# An antibody Fv against cysteine proteinase inhibitor 8

An arginine on one strand of cysteine proteinase inhibitor 8, from Striga asiatica, faces both an aspartate and a lysine of the starting antibody. The site continues across neighbouring strands to a helix. All structures and binding outcomes here come from computation, not measurement.

Target sequence: MSCCGSSSSCSVGSSGRVPWKPILKPRDSKVVGFGKFAASEYSKTMASNNEYLDFKSVTQGATRQVGSRLYVWIEIRARDLGHGGSTDRWRMDLYEEGGEKYLTSATKINN

Starting Fv: VH: QVQLVESGPALVKPTQTLTLTCSFSGFSLSSDGYSVSWIRQPPGKALEWLALIENNDYKSYSSSLKTRLTISKDTSKSQVVLTMTNMDPVDTATYYCARLPSSFAIDDDDGDLWGRGTLVTVSS VL: QPVLTQPPSASGTPGQRVTISCSGSSSNSGRYLVSWYQQVPGTAPKLLIYGDSERPSGVPDRFSGSKSATSASLAISGLQSEDEADYYCAARGPRYRQPIVFGGGTKLTVL

Predicted complex (target, then binder):
Amino acid sequence: MSCCGSSSSCSVGSSGRVPWKPILKPRDSKVVGFGKFAASEYSKTMASNNEYLDFKSVTQGATRQVGSRLYVWIEIRARDLGHGGSTDRWRMDLYEEGGEKYLTSATKINN
Amino acid sequence: QVQLVESGPALVKPTQTLTLTCSFSGFSLSSDGYSVSWIRQPPGKALEWLALIENNDYKSYSSSLKTRLTISKDTSKSQVVLTMTNMDPVDTATYYCARLPSSFAIDDDDGDLWGRGTLVTVSS
Amino acid sequence: QPVLTQPPSASGTPGQRVTISCSGSSSNSGRYLVSWYQQVPGTAPKLLIYGDSERPSGVPDRFSGSKSATSASLAISGLQSEDEADYYCAARGPRYRQPIVFGGGTKLTVL
């Protein structure tokens, strides 16, 4: 078990990462913008597989600023129009740097 | 606990098709959002990435080897399978399967996980 | 896909700081996300750095990564005898689902 109060070698100190900050307002226009970007980028890369995400909303997420790079993960609700399915939840990972956004991961959540 | 183990033939003749299986435990591709890659290393030479498969069945291949490679998964058996056609002596290598980081928003364990590798010798 | 060039060897004495470079062959090399791997002879590789400069849990902070527009660098401060290993950079384009490329590797000798 880690001990942070008594040792410089404590595992919390060695993990010294900038912590994730929860997104408190998932309906904020900037956060919705991340969700729309993620669904759009996924659709562009998966068009050959007939997958087109129709973005609905952001339900939760968090951000982490590391230098000039803002890391973002969000859970979105979206429907795959190419397969006619119901709205599903998706985990989307992306970052913003230099005024541009980059999608790095997209995972359909199976619950 | 969490591990990956490669299995397949130690010896393959030229022109034959190699089939390698990565068996993993302690995580699931379909429910945990991980991906699995295959990487090879000829004796004394550099690592070469071959292919990956993601939990949603998305597949990506080395551009130079893509016509020879097929990757698939069987989630019920916790296995990922790589096939490589038309084997040649230059394909002699240790073959690894690995779970490499796929995102920046990760669980408690944000590192990688590798199998021990399996040596495949291609010789007539 | 970029070709990643590393020096074939590097050396240092215990306590020194050594750096290992990784440069790409294309004009888009600065847009790739870089990871660094350590491989002790006879073992599988181990991730040291991902996302250009982030350390996974358990990797000491004497390992650090940086990247400029044209190259990436792994720095090892306080060099120790167990750092003698092969080091590989790897790159993946920042767009979703780009392939992975490894560099040629650098053999680090601790004198």

Binder residues are marked HC (heavy chain) or LC (light chain), and unmarked residues are the target's. Numbering is sequential along each chain. Each trial mutates the template, the best design so far, and is compared with it.

## The strands and their surroundings

Trial 1. Would you expect HC Y58L + F104M to loosen the binder's hold?

Prediction: No, the hold is about the same, so the template stays. In CDR2, HC Leu58 packs against helix residue Met46, as the tyrosine does. In CDR3, HC Met104 keeps the phenylalanine's contact with Tyr71 and exchanges Thr104 for Asp93. Nonaromatic hydrophobic side chains seem adequate here.

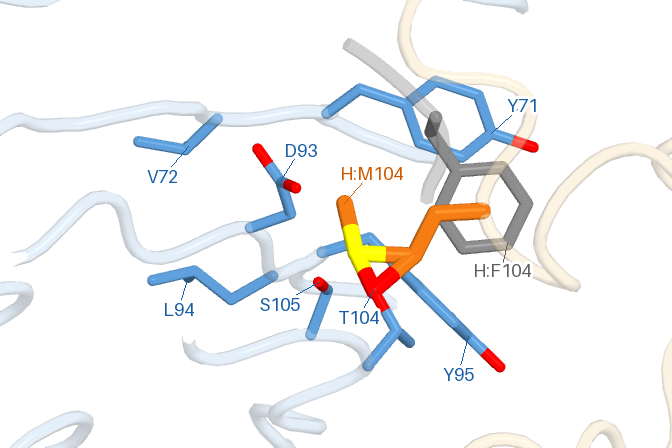
HC F104M beside target Tyr71, Asp93 and Thr104, with the old side chain gray, the new one orange and target residues blue. Only one of the repeated predictions is pictured each time, with dashes for its possible hydrogen bonds; the text goes by what most predictions agree on, which may be fewer bonds.

Trial 2. Is the interaction likely to be reinforced by LC D52L?

Prediction: No, it is likely to be severely undermined, and the mutation is dropped. LC Asp52, in CDR2, forms a salt bridge with Arg69, whereas the variant cannot be placed reliably. Leucine offers the arginine neither charge nor a side-chain hydrogen bond, which may explain the loss.

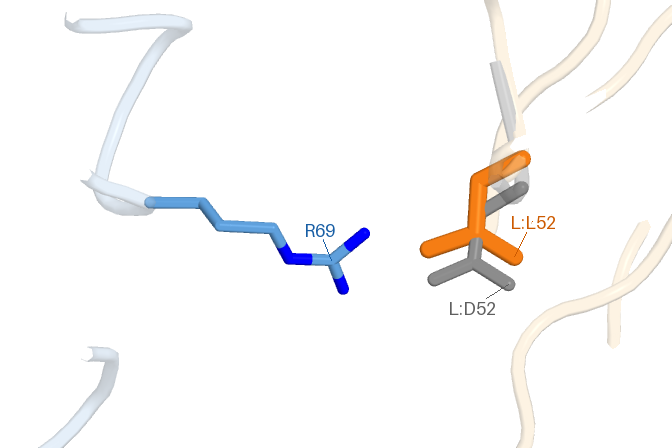
LC D52L near target Arg69, with the variant laid onto the template's pose.

Trial 3. Is it true that HC S102K would leave binding unaffected?

Prediction: No, binding would rise, and this variant becomes the template. HC Ser102, in CDR3, grazes Thr104 and Ser105; the lysine grazes only Ser105, so its own contacts do not explain the gain. Elsewhere, hydrogen bonds form from HC Asn56 to Tyr42 and from LC Arg97 to Thr45, while HC Tyr58 leaves Met46 and LC Tyr96 leaves Ala106. The benefit may be indirect.

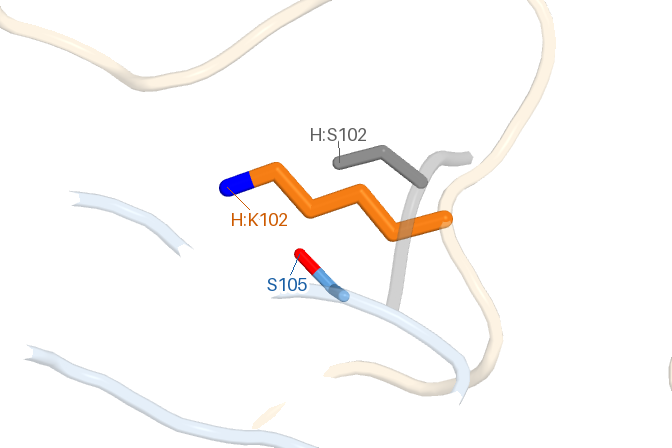
HC S102K beside target Ser105.

## Around the CDR3 loops

Trial 4. Does HC I106P + LC G51I weaken binding?

Prediction: Yes, it does, and both mutations are discarded. HC Ile106, in CDR3, packs against Trp73 and Arg91; proline keeps Trp73 but trades Arg91 for Trp20. LC Gly51, in CDR2, has a backbone hydrogen bond to Arg69, which isoleucine replaces with packing on Tyr71. LC Tyr96 also loses Thr45. Both mutations restrict the backbone, and either could be responsible.

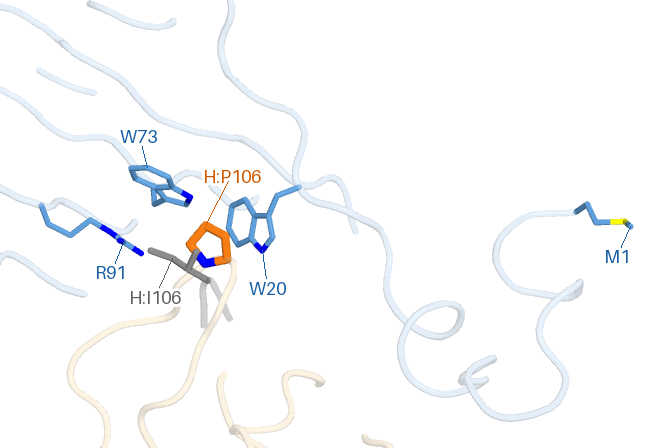
HC I106P among target Trp20, Trp73 and Arg91.

Trial 5. Will HC I106V let the binder engage the target more strongly?

Prediction: No, about as strongly, so isoleucine stays. The shorter valine only brushes Trp20 and Arg91, suggesting that isoleucine's packing on Trp73 and Arg91 contributes little.

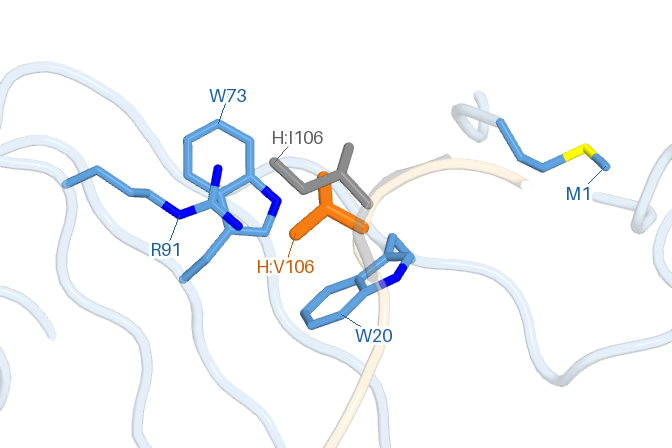
HC I106V among target Trp20, Trp73 and Arg91.

Trial 6. Would you expect HC I106Y + LC Y96R to loosen the hold?

Prediction: Yes, it loosens greatly, and the template stands. The variant has no dependable placement to inspect. In the template, CDR3 residue LC Tyr96 spans helix residues Tyr42 and Thr45 and strand residues Leu103, Thr104 and Ser105. A charged, flexible arginine may suit that space poorly, but HC Tyr106 could also crowd Trp73 and Arg91.

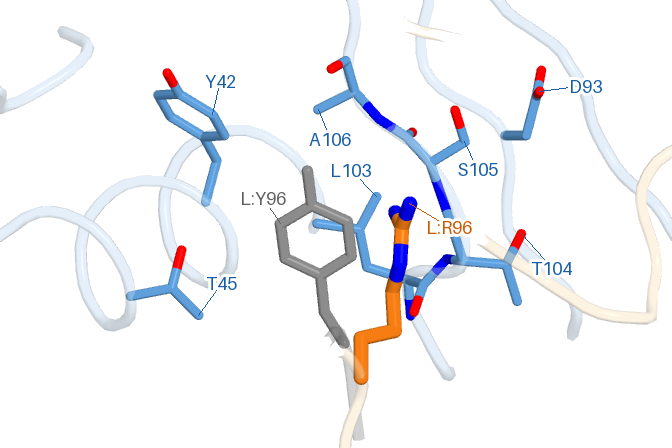
LC Y96R near target Tyr42, Thr45 and Leu103 to Ala106, with the variant laid onto the template's pose.

Trial 7. Is the interaction likely to be reinforced by HC F104K?

Prediction: No, it is likely left as is, and phenylalanine stays. The ring's packing on Tyr71 gives way to glancing contacts with Asp93 and Ser105, without a salt bridge. As in trial 1, the ring appears dispensable in this setting.

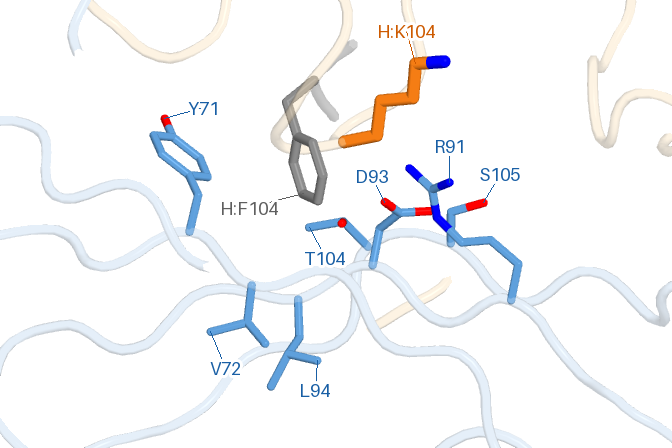
HC F104K near target Tyr71, Asp93 and Ser105.

## The edges of the site

Trial 8. Is it true that LC Y50N would leave binding unaffected?

Prediction: Yes, essentially unaffected, and the template is kept. Framework residue LC Tyr50 only skims Arg17, in a target loop, and asparagine makes no lasting contact. The hydrogen bond from HC Asn56 to Tyr42 also disappears, so neither contact seems essential.

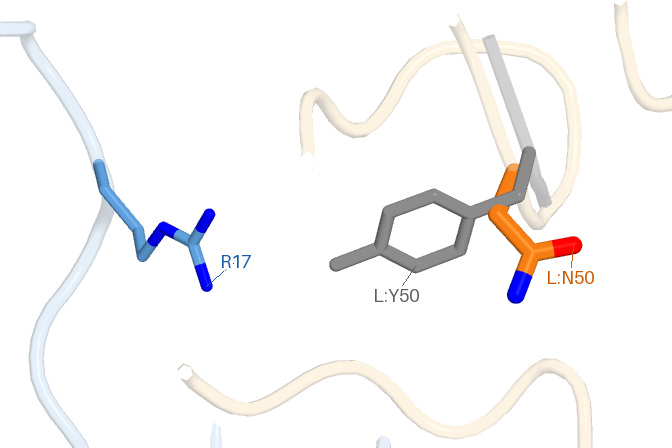
LC Y50N near target Arg17.

Trial 9. Does HC N55S + LC D52Y weaken binding?

Prediction: No, binding looks unaffected, and neither mutation is adopted. In CDR2, HC Ser55 gives up asparagine's faint contact with Thr107. LC Tyr52 loses the salt bridge but packs on Arg69 and hydrogen-bonds to the Val66 backbone.

The binder shifts, forming backbone hydrogen bonds from LC Gly30 and LC Arg31 to Arg69, and from LC Arg31 to Tyr95. The bonds from LC Gly51, LC Arg97 and HC Asn56 are lost. The salt bridge thus seems replaceable when other contacts compensate, perhaps helped by a hydroxyl that leucine lacks.

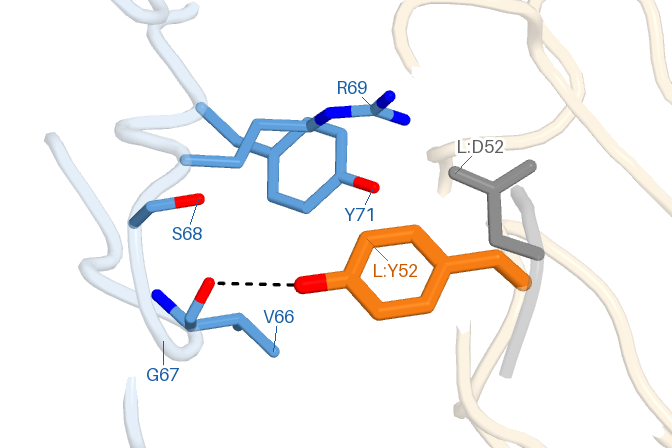
LC D52Y beside target Val66, Arg69 and Tyr71.

Trial 10. Will HC I106L + D108T let the binder engage more strongly?

Prediction: No, about as strongly, leaving the template unchanged. HC Leu106 abandons Trp73 and Arg91 and just grazes Arg17, again suggesting that this packing is optional. HC position 108, also in CDR3, makes no sustained contact as aspartate or threonine.

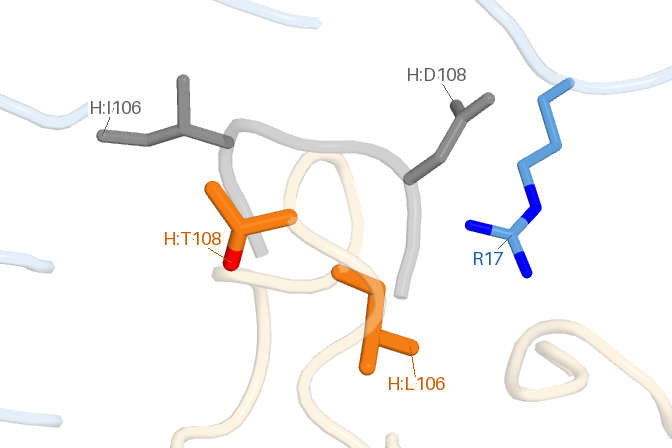
HC I106L + D108T near target Arg17, with the template laid onto the new pose.

Trial 11. Would you expect HC N55Q + D108T to loosen the hold?

Prediction: No, the hold is much the same, and the template remains. The longer HC Gln55 brushes Asn110 as well as Thr107, while HC Thr108 stays out of contact. As the pose moves, HC Ala105 packs on Tyr95, HC Ile106 packs on Asp93, and HC Asp107 forms a salt bridge with Arg17. These gains may offset HC Phe104 leaving Tyr71 and LC Arg97 losing its bond to Thr45.

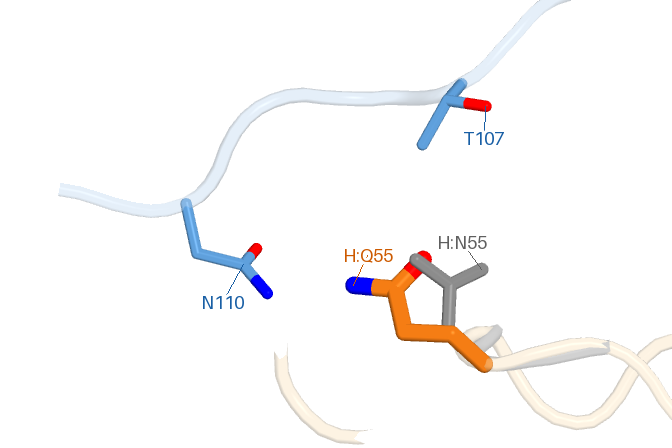
HC N55Q near target Thr107 and Asn110, with the template laid onto the new pose.

## The helix and nearby strands

Trial 12. Is the interaction likely to be reinforced by LC Y96S?

Prediction: No, it is likely undermined, so tyrosine stays. Serine forms a backbone hydrogen bond with Thr104 and both bonds to and packs on Ser105, but loses the ring's contacts with Tyr42, Thr45 and Leu103.

In the shifted pose, HC Asn56 bonds to the Lys108 backbone instead of Tyr42, and HC Ser103 packs on Asp93. LC Pro94 leaves Tyr102, and LC Arg97 loses its Thr45 bond. Small polar contacts apparently cannot replace a ring bridging helix and strand.

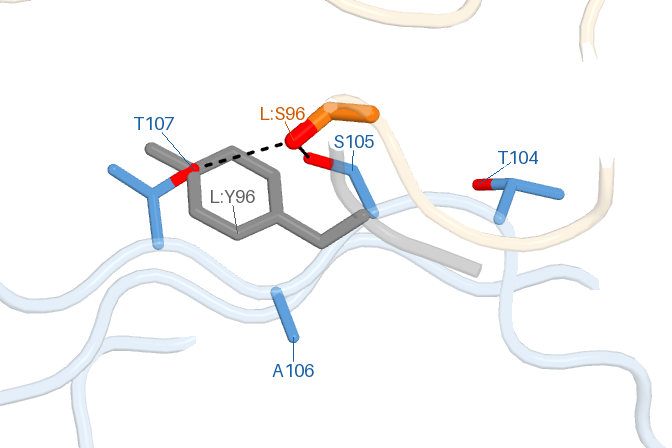
LC Y96S beside target Thr104 to Thr107, with the template laid onto the new pose.

Trial 13. Is it true that HC N56S + LC Y32P would leave binding unaffected?

Prediction: No, binding would rise, making this the template. HC Ser56, in CDR2, gives up asparagine's hydrogen bond to Tyr42, and LC position 32, in CDR1, has no steady contact before or after. These contacts do not explain the gain. Proline might stiffen its loop helpfully, but neither mutation is tested alone.

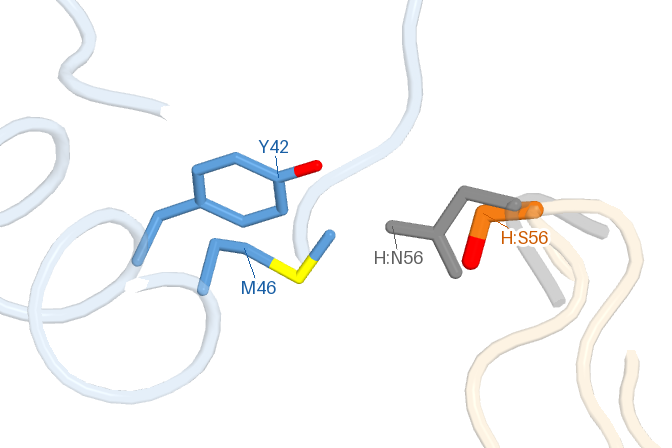
HC N56S near target Tyr42 and Met46.

Trial 14. Does HC G33S + F104L weaken binding?

Prediction: Yes, it does, and the pair is rejected. In this template, HC Phe104 packs broadly against Trp20, Tyr71, Asp93, Leu94 and Thr104, and leucine keeps none of these. In CDR1, HC Ser33 loses glycine's light contact with Thr107. HC Lys102 gains a hydrogen bond to Thr107, but HC Ile106 leaves Arg91 and LC Arg97 loses its Thr45 bond. The ring may matter more here, although the serine could also be responsible.

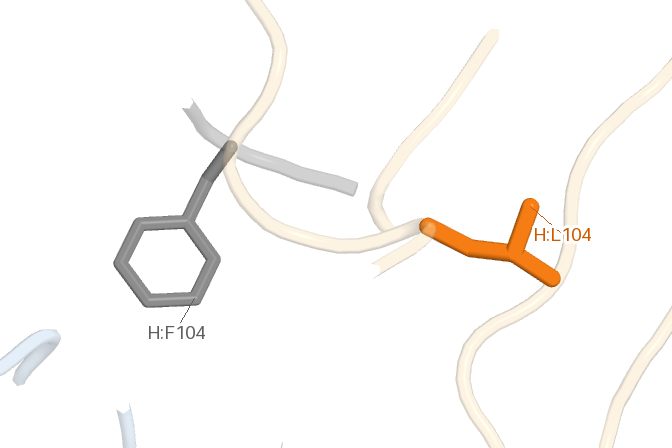
HC F104L, with the template laid onto the new pose and no target residue close enough to draw.

## What the target asks of a binder

The best design, from trial 13, carries HC N56S + S102K and LC Y32P. It is predicted to bind far better than the start, with moderate confidence in its modelled interface.

Best design: VH: QVQLVESGPALVKPTQTLTLTCSFSGFSLSSDGYSVSWIRQPPGKALEWLALIENSDYKSYSSSLKTRLTISKDTSKSQVVLTMTNMDPVDTATYYCARLPKSFAIDDDDGDLWGRGTLVTVSS VL: QPVLTQPPSASGTPGQRVTISCSGSSSNSGRPLVSWYQQVPGTAPKLLIYGDSERPSGVPDRFSGSKSATSASLAISGLQSEDEADYYCAARGPRYRQPIVFGGGTKLTVL

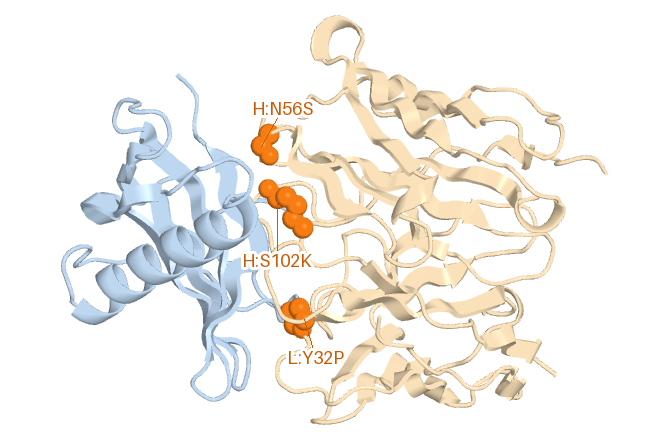
The final complex, with the target pale blue, the binder pale orange and side chains that differ from the start as orange spheres.

The predictions favor two anchors: tyrosine at LC 96, spanning Tyr42, Thr45 and Leu103 to Ser105, and a partner for Arg69 at LC 52. Aspartate serves there, and tyrosine is tolerated in a shifted pose. Supporting contacts, not tested individually, join LC Gly51 to Arg69, LC Glu54 to Arg64, LC Leu33 to Tyr95 and LC Arg97 to Thr45.

They also favor lysine at HC 102, and HC Ser56 together with LC Pro32, although these make little direct contact. Phenylalanine at HC 104 is worth keeping where it packs broadly around Tyr71, while HC 106 accepts isoleucine, valine or leucine. The predictions argue against leucine at LC 52, serine at LC 96, and the pairs HC I106P + LC G51I, HC I106Y + LC Y96R and HC G33S + F104L.